Designing a minibinder against a DUF2911 protein

The target is a bacterial DUF2911 domain-containing protein.

Target sequence: MQRKAFLTLTLFALAAGAAFGQRPRVSPHETVTAMVGGKKVTIEYGRPYLKGRKAVGGQLVPFGQVWRTGADEATKLTTEADLMIGTLAVPAGSYALFTLPEEKGWTLIVNKTAKQWGAFNYDAAVDLGRTAMKITALSAPVEQFTIEVTGSAITMRWENTEASVPVKLK

Starting binder sequence: MSKARREFVDFIADLMFEAYESKGVKFTDKDKEDIKKEFYNLALKYPEIDYLELVVRMENKMKSIVKELLEQ

Every structure and binding outcome here comes from computer prediction rather than measurement.

Problem: Rank E59L against the starting design, its parent: which is predicted to bind more strongly?

Solution: The parent is predicted to bind far more strongly and is retained. Binder Glu59, in helix 3, rests against target Phe120. With leucine there, no reliable binding arrangement emerges. Leucine could also touch an aromatic ring, so the result suggests that glutamate's polar end matters.

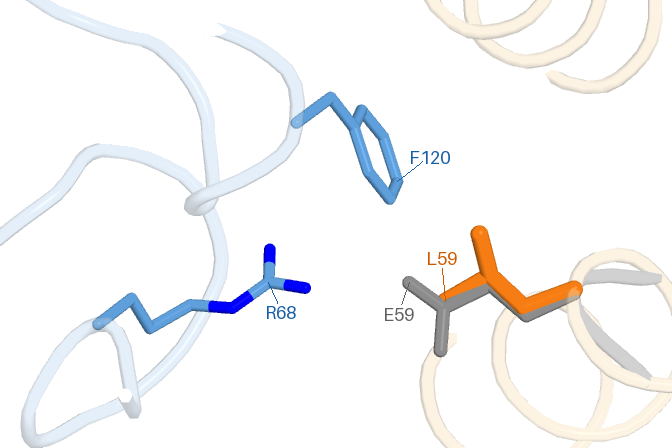
E59L laid onto the parent's pose near target Arg68 and Phe120, with the old side chain gray, the new one orange and target residues blue. Here and below, any dashes link polar atoms that lie close in one sampled model; a bond that most other predictions lack is treated as absent in the text.

Problem: Does the F11W variant lose or gain predicted affinity relative to the parent?

Solution: It gains predicted affinity, and F11W is carried forward. In helix 1, both the old and new rings lie against target Pro24 and Trp117. The larger indole may cover this patch more fully, although the binder also shifts and its Ile12 loses contact with target Phe120.

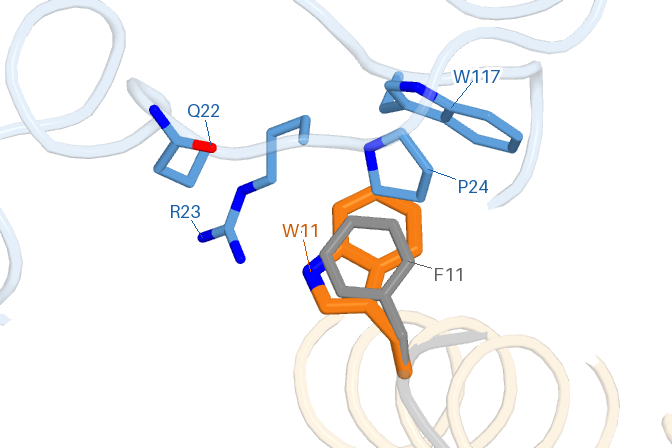
F11W near target Arg23, Pro24 and Trp117, with the old binder laid onto the new pose.

Problem: Is the binder expected to bind better with E59F?

Solution: No, predicted binding is far worse, so Glu59 stays. In the current parent, this glutamate touches target Phe120 and forms a salt bridge with target Arg68. Phenylalanine cannot pair with that charge, and the variant cannot be placed reliably. Both aliphatic and aromatic replacements thus point to a need for polarity here.

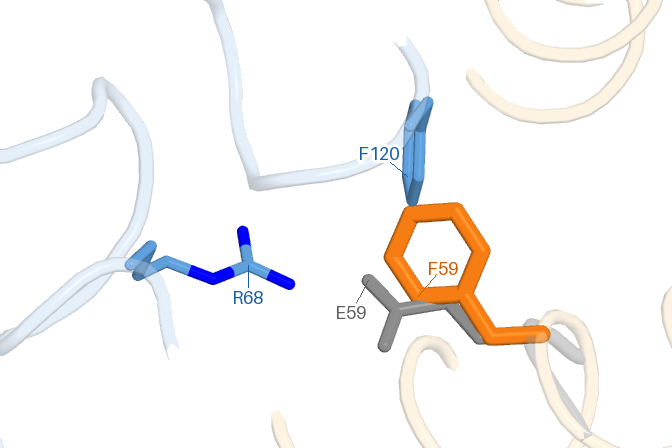
E59F laid onto the parent's pose near target Arg68 and Phe120.

Problem: True or false: V9I would boost predicted affinity.

Solution: False; predicted affinity stays level, and Val9 remains. Neither side chain at this helix 1 position makes a lasting target contact. The binder moves, but the extra carbon apparently has nothing on the target to engage.

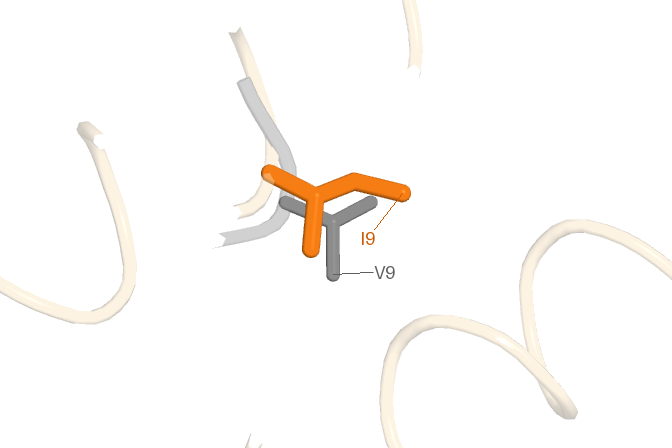
V9I, with no target residue close enough to draw.

Problem: What happens to predicted binding when the binder carries A4E?

Solution: Predicted binding stays about level, so the parent stands. Near the start of helix 1, neither alanine nor glutamate consistently touches the target. The pose changes without giving the new charge a steady partner there.

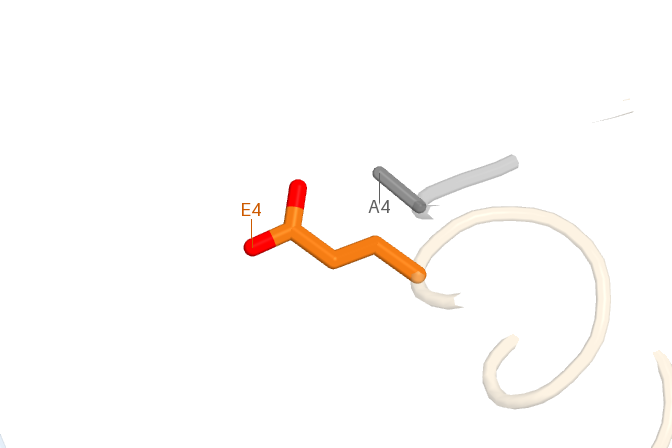
A4E, with no target residue near enough to show.

Problem: Rank E21Y with Y51W against the parent: which is predicted to bind more strongly?

Solution: The parent is predicted to be stronger, and both changes are dropped. Binder position 21, in helix 1, has no steady target contact either way, while position 51, in helix 3, keeps touching target Val26. The binder shifts, and its Leu52 loses target Leu60. That lost hydrophobic contact may explain the decline, but neither change can be blamed individually.

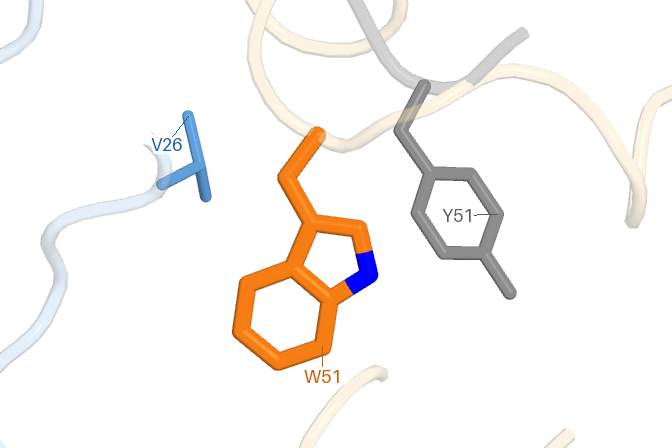
Y51W beside target Val26.

Problem: Does combining A4E and N60Q lose or gain predicted affinity?

Solution: It gains predicted affinity, and both changes enter the parent. Binder Glu4 still lacks a target partner. In helix 3, Asn60 only grazes target Gln65, whereas the longer Gln60 brushes target Gln59 and Pro62. The binder repositions, bringing its Val55 against target Phe120. Since A4E alone is neutral, N60Q is the likelier cause, though the two might cooperate.

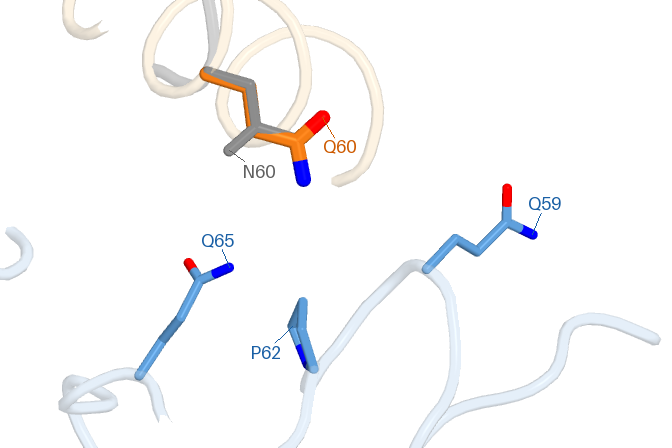
N60Q near target Gln59, Pro62 and Gln65.

Problem: Is the binder expected to bind better with L52Y?

Solution: Yes, predicted binding is better, and L52Y is kept. Binder Leu52, in helix 3, contacts target Pro48 and Leu60. Tyrosine preserves both and also reaches target Ala71 and Trp158, while hydrogen bonding to target Trp67 and the Leu60 backbone. This mostly hydrophobic pocket seems to suit a longer ring with a polar tip.

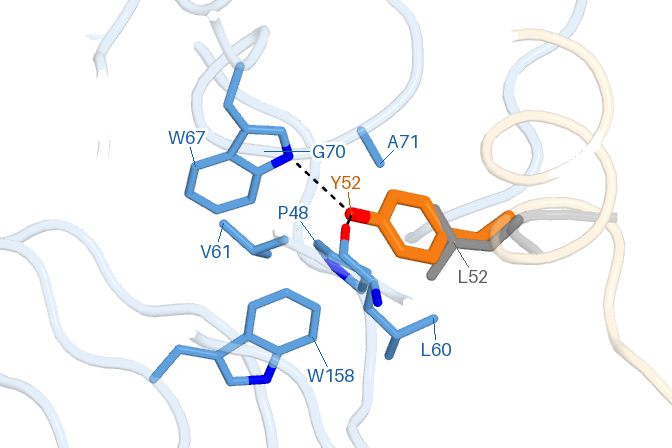
L52Y among target Pro48, Leu60, Trp67, Ala71 and Trp158.

Problem: True or false: I12Y would raise predicted affinity.

Solution: True, predicted affinity goes up, and this variant becomes the parent. In helix 1, Tyr12 keeps isoleucine's contacts with target Trp117 and Phe120 and adds a hydrogen bond to Trp117. Elsewhere, binder Tyr20, Val56 and Arg57 gain contacts with target Phe120, Leu60 and Gln59, respectively, while binder Tyr52 loses its hydrogen bonds and Val55 leaves target Trp117. The benefit may therefore involve more than the new hydroxyl.

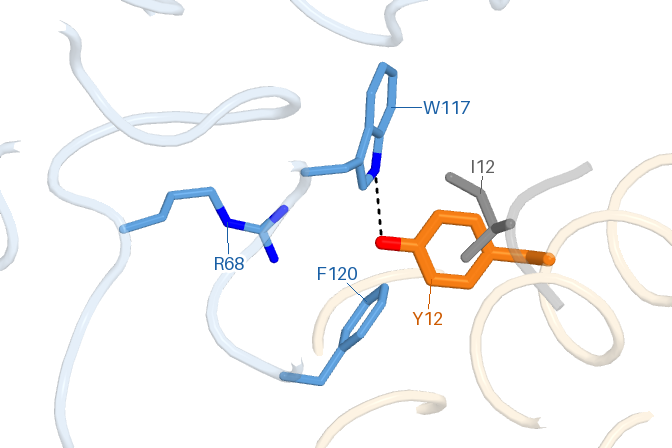
I12Y near target Arg68, Trp117 and Phe120.

Problem: What happens to predicted binding with A19S?

Solution: Predicted binding holds about level, and Ala19 stays. Serine keeps this helix 1 position against target Phe120 and adds a hydrogen bond to target Asn121. That bond may merely repay the cost of taking the hydroxyl away from water.

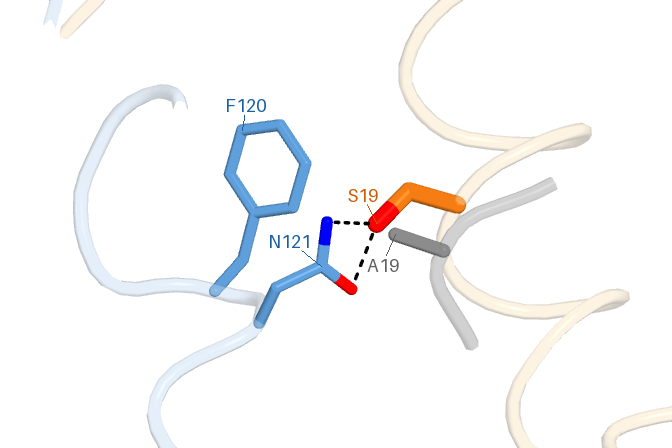
A19S beside target Phe120 and Asn121.

Problem: Rank E33R with Y51L against the parent: which is predicted to bind more strongly?

Solution: Neither; the predictions look equivalent, so the parent is unchanged. Binder position 33, in helix 2, has no lasting target contact with either charge. Binder Leu51 touches target Val26 as tyrosine does, suggesting that this contact does not require a ring.

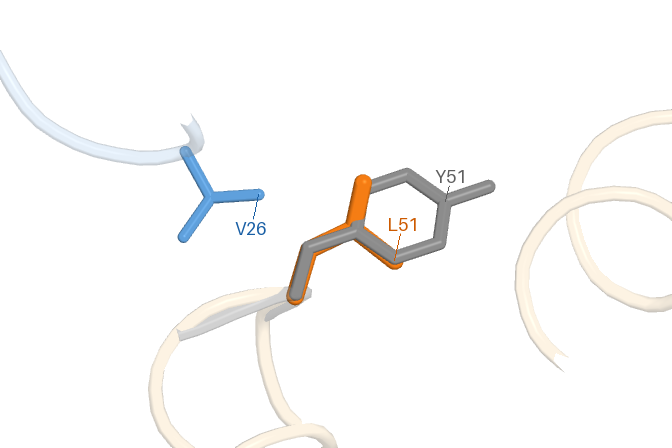
Y51L beside target Val26.

Problem: Does the variant with M16F and Y20L lose or gain predicted affinity?

Solution: It loses predicted affinity and is set aside. Both helix 1 positions still touch target Phe120, but the binder shifts: its Tyr12, Leu15 and Ala19 all leave that ring, while its Met62 arrives. The pair seems to disturb a close fit around Phe120, though their separate effects are unknown.

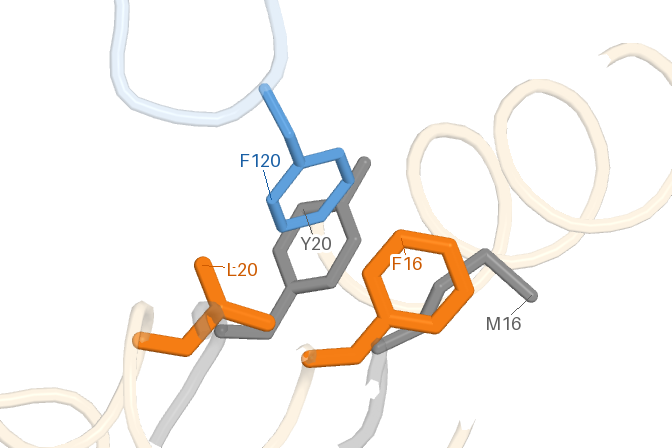
M16F and Y20L around target Phe120.

Problem: Is the binder expected to bind better with E18P and V55S?

Solution: Yes, predicted binding improves, and both changes are adopted. In helix 3, Val55 scarcely reaches target Arg68, whereas Ser55 hydrogen bonds to it. Binder Tyr12 switches its hydrogen bond from target Trp117 to Arg68, and binder Tyr52 meets Arg68 and regains its bond to target Trp67. Binder Phe8 and Tyr20 lose target Val26 and Phe120, respectively. A small hydroxyl plausibly suits arginine better than valine's methyl groups do. Position 18 has no steady target contact either way, but proline could bend helix 1, so the credit belongs to the pair.

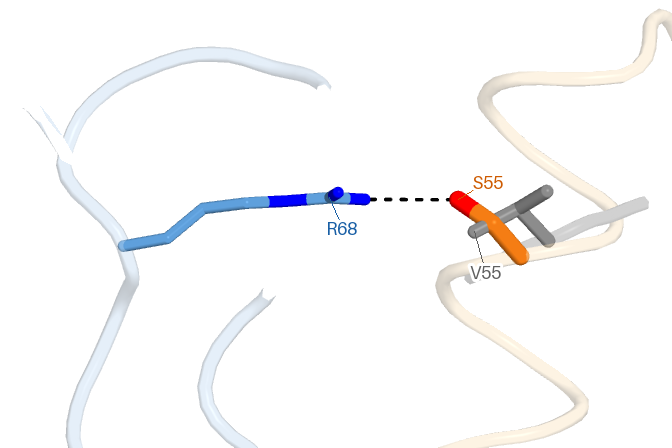
V55S beside target Arg68.

Problem: True or false: E53Q with R57N would boost predicted affinity.

Solution: False; predicted affinity goes down, and neither helix 3 change is kept. Binder Gln53 still lies against target Arg53 and Leu60 but lacks glutamate's salt bridge to that arginine. Binder Asn57 retains a hydrogen bond to target Gln59 without the longer side chain's packing. Hydrogen bonds from binder Tyr52 to target Trp67 and from binder Gln60 to target Gln59 also disappear. Any of these losses could contribute.

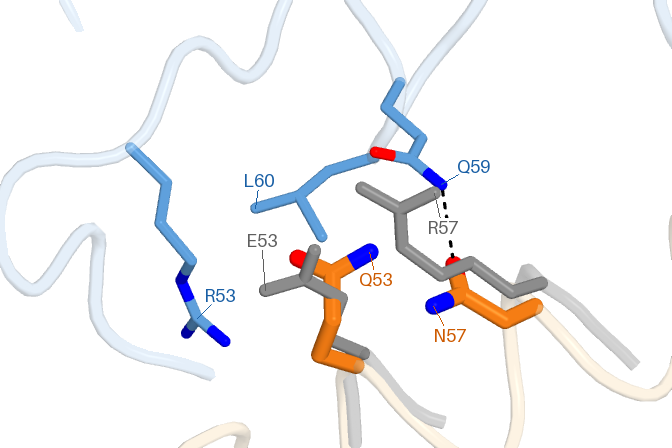
E53Q and R57N near target Arg53, Gln59 and Leu60.

Problem: What happens to predicted binding when the binder carries M16W?

Solution: Predicted binding deteriorates sharply, so Met16 remains. Tryptophan still touches target Phe120, but binder Tyr12 loses that ring and its hydrogen bond to target Arg68, and binder Tyr52 loses its bond to target Trp67. Binder Phe8, Tyr12 and Glu59 regain interactions with target Val26, Trp117 and Arg68, respectively, without compensating. A rigid indole probably crowds a site that flexible methionine fits.

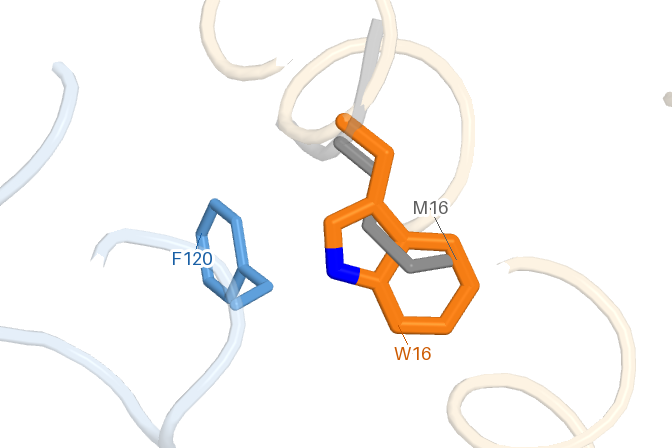
M16W near target Phe120, with the old binder laid onto the new pose.

The best design overall carries A4E, F11W, I12Y, E18P, L52Y, V55S and N60Q. Its interface is modelled with confidence, and it is predicted to bind far better than the starting design.

Final binder sequence: MSKERREFVDWYADLMFPAYESKGVKFTDKDKEDIKKEFYNLALKYPEIDYYELSVRMEQKMKSIVKELLEQ

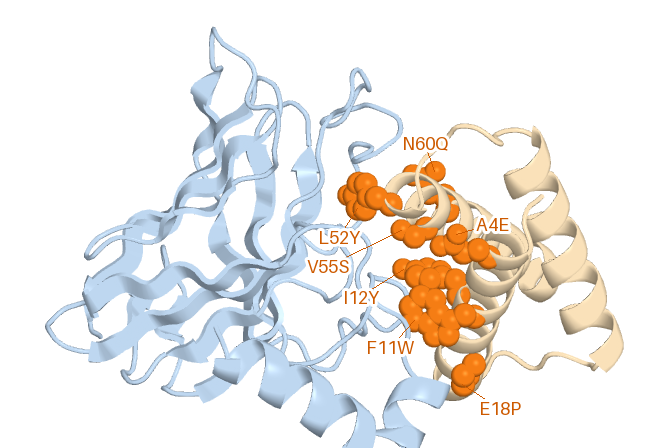
The final complex, with the target pale blue, the binder pale orange and side chains that differ from the start as orange spheres.

Against this target, the predictions favor a largely hydrophobic helix 1 face over target Trp117 and Phe120: large aromatic Trp11, hydrogen-bonding Tyr12, aliphatic Leu15, flexible Met16 and a small residue at 19. On helix 3, they favor Tyr52 in the pocket by target Trp67 and Trp158, and accept tyrosine or leucine at 51.

Around that core, they favor polar partners. Acidic binder Asp50 pairs with target Lys51 and Arg53, and binder Glu53 also pairs with that arginine. Binder Ser55, introduced alongside Pro18, meets target Arg68, while the long binder side chains Arg57 and Gln60 engage target Gln59. Binder Glu59 and Lys23 hydrogen bond to the target backbone around Phe120.

The predictions argue most strongly against hydrophobic replacements for binder Glu59 and against tryptophan at 16. They also disfavor the pairs M16F with Y20L, E53Q with R57N, and E21Y with Y51W.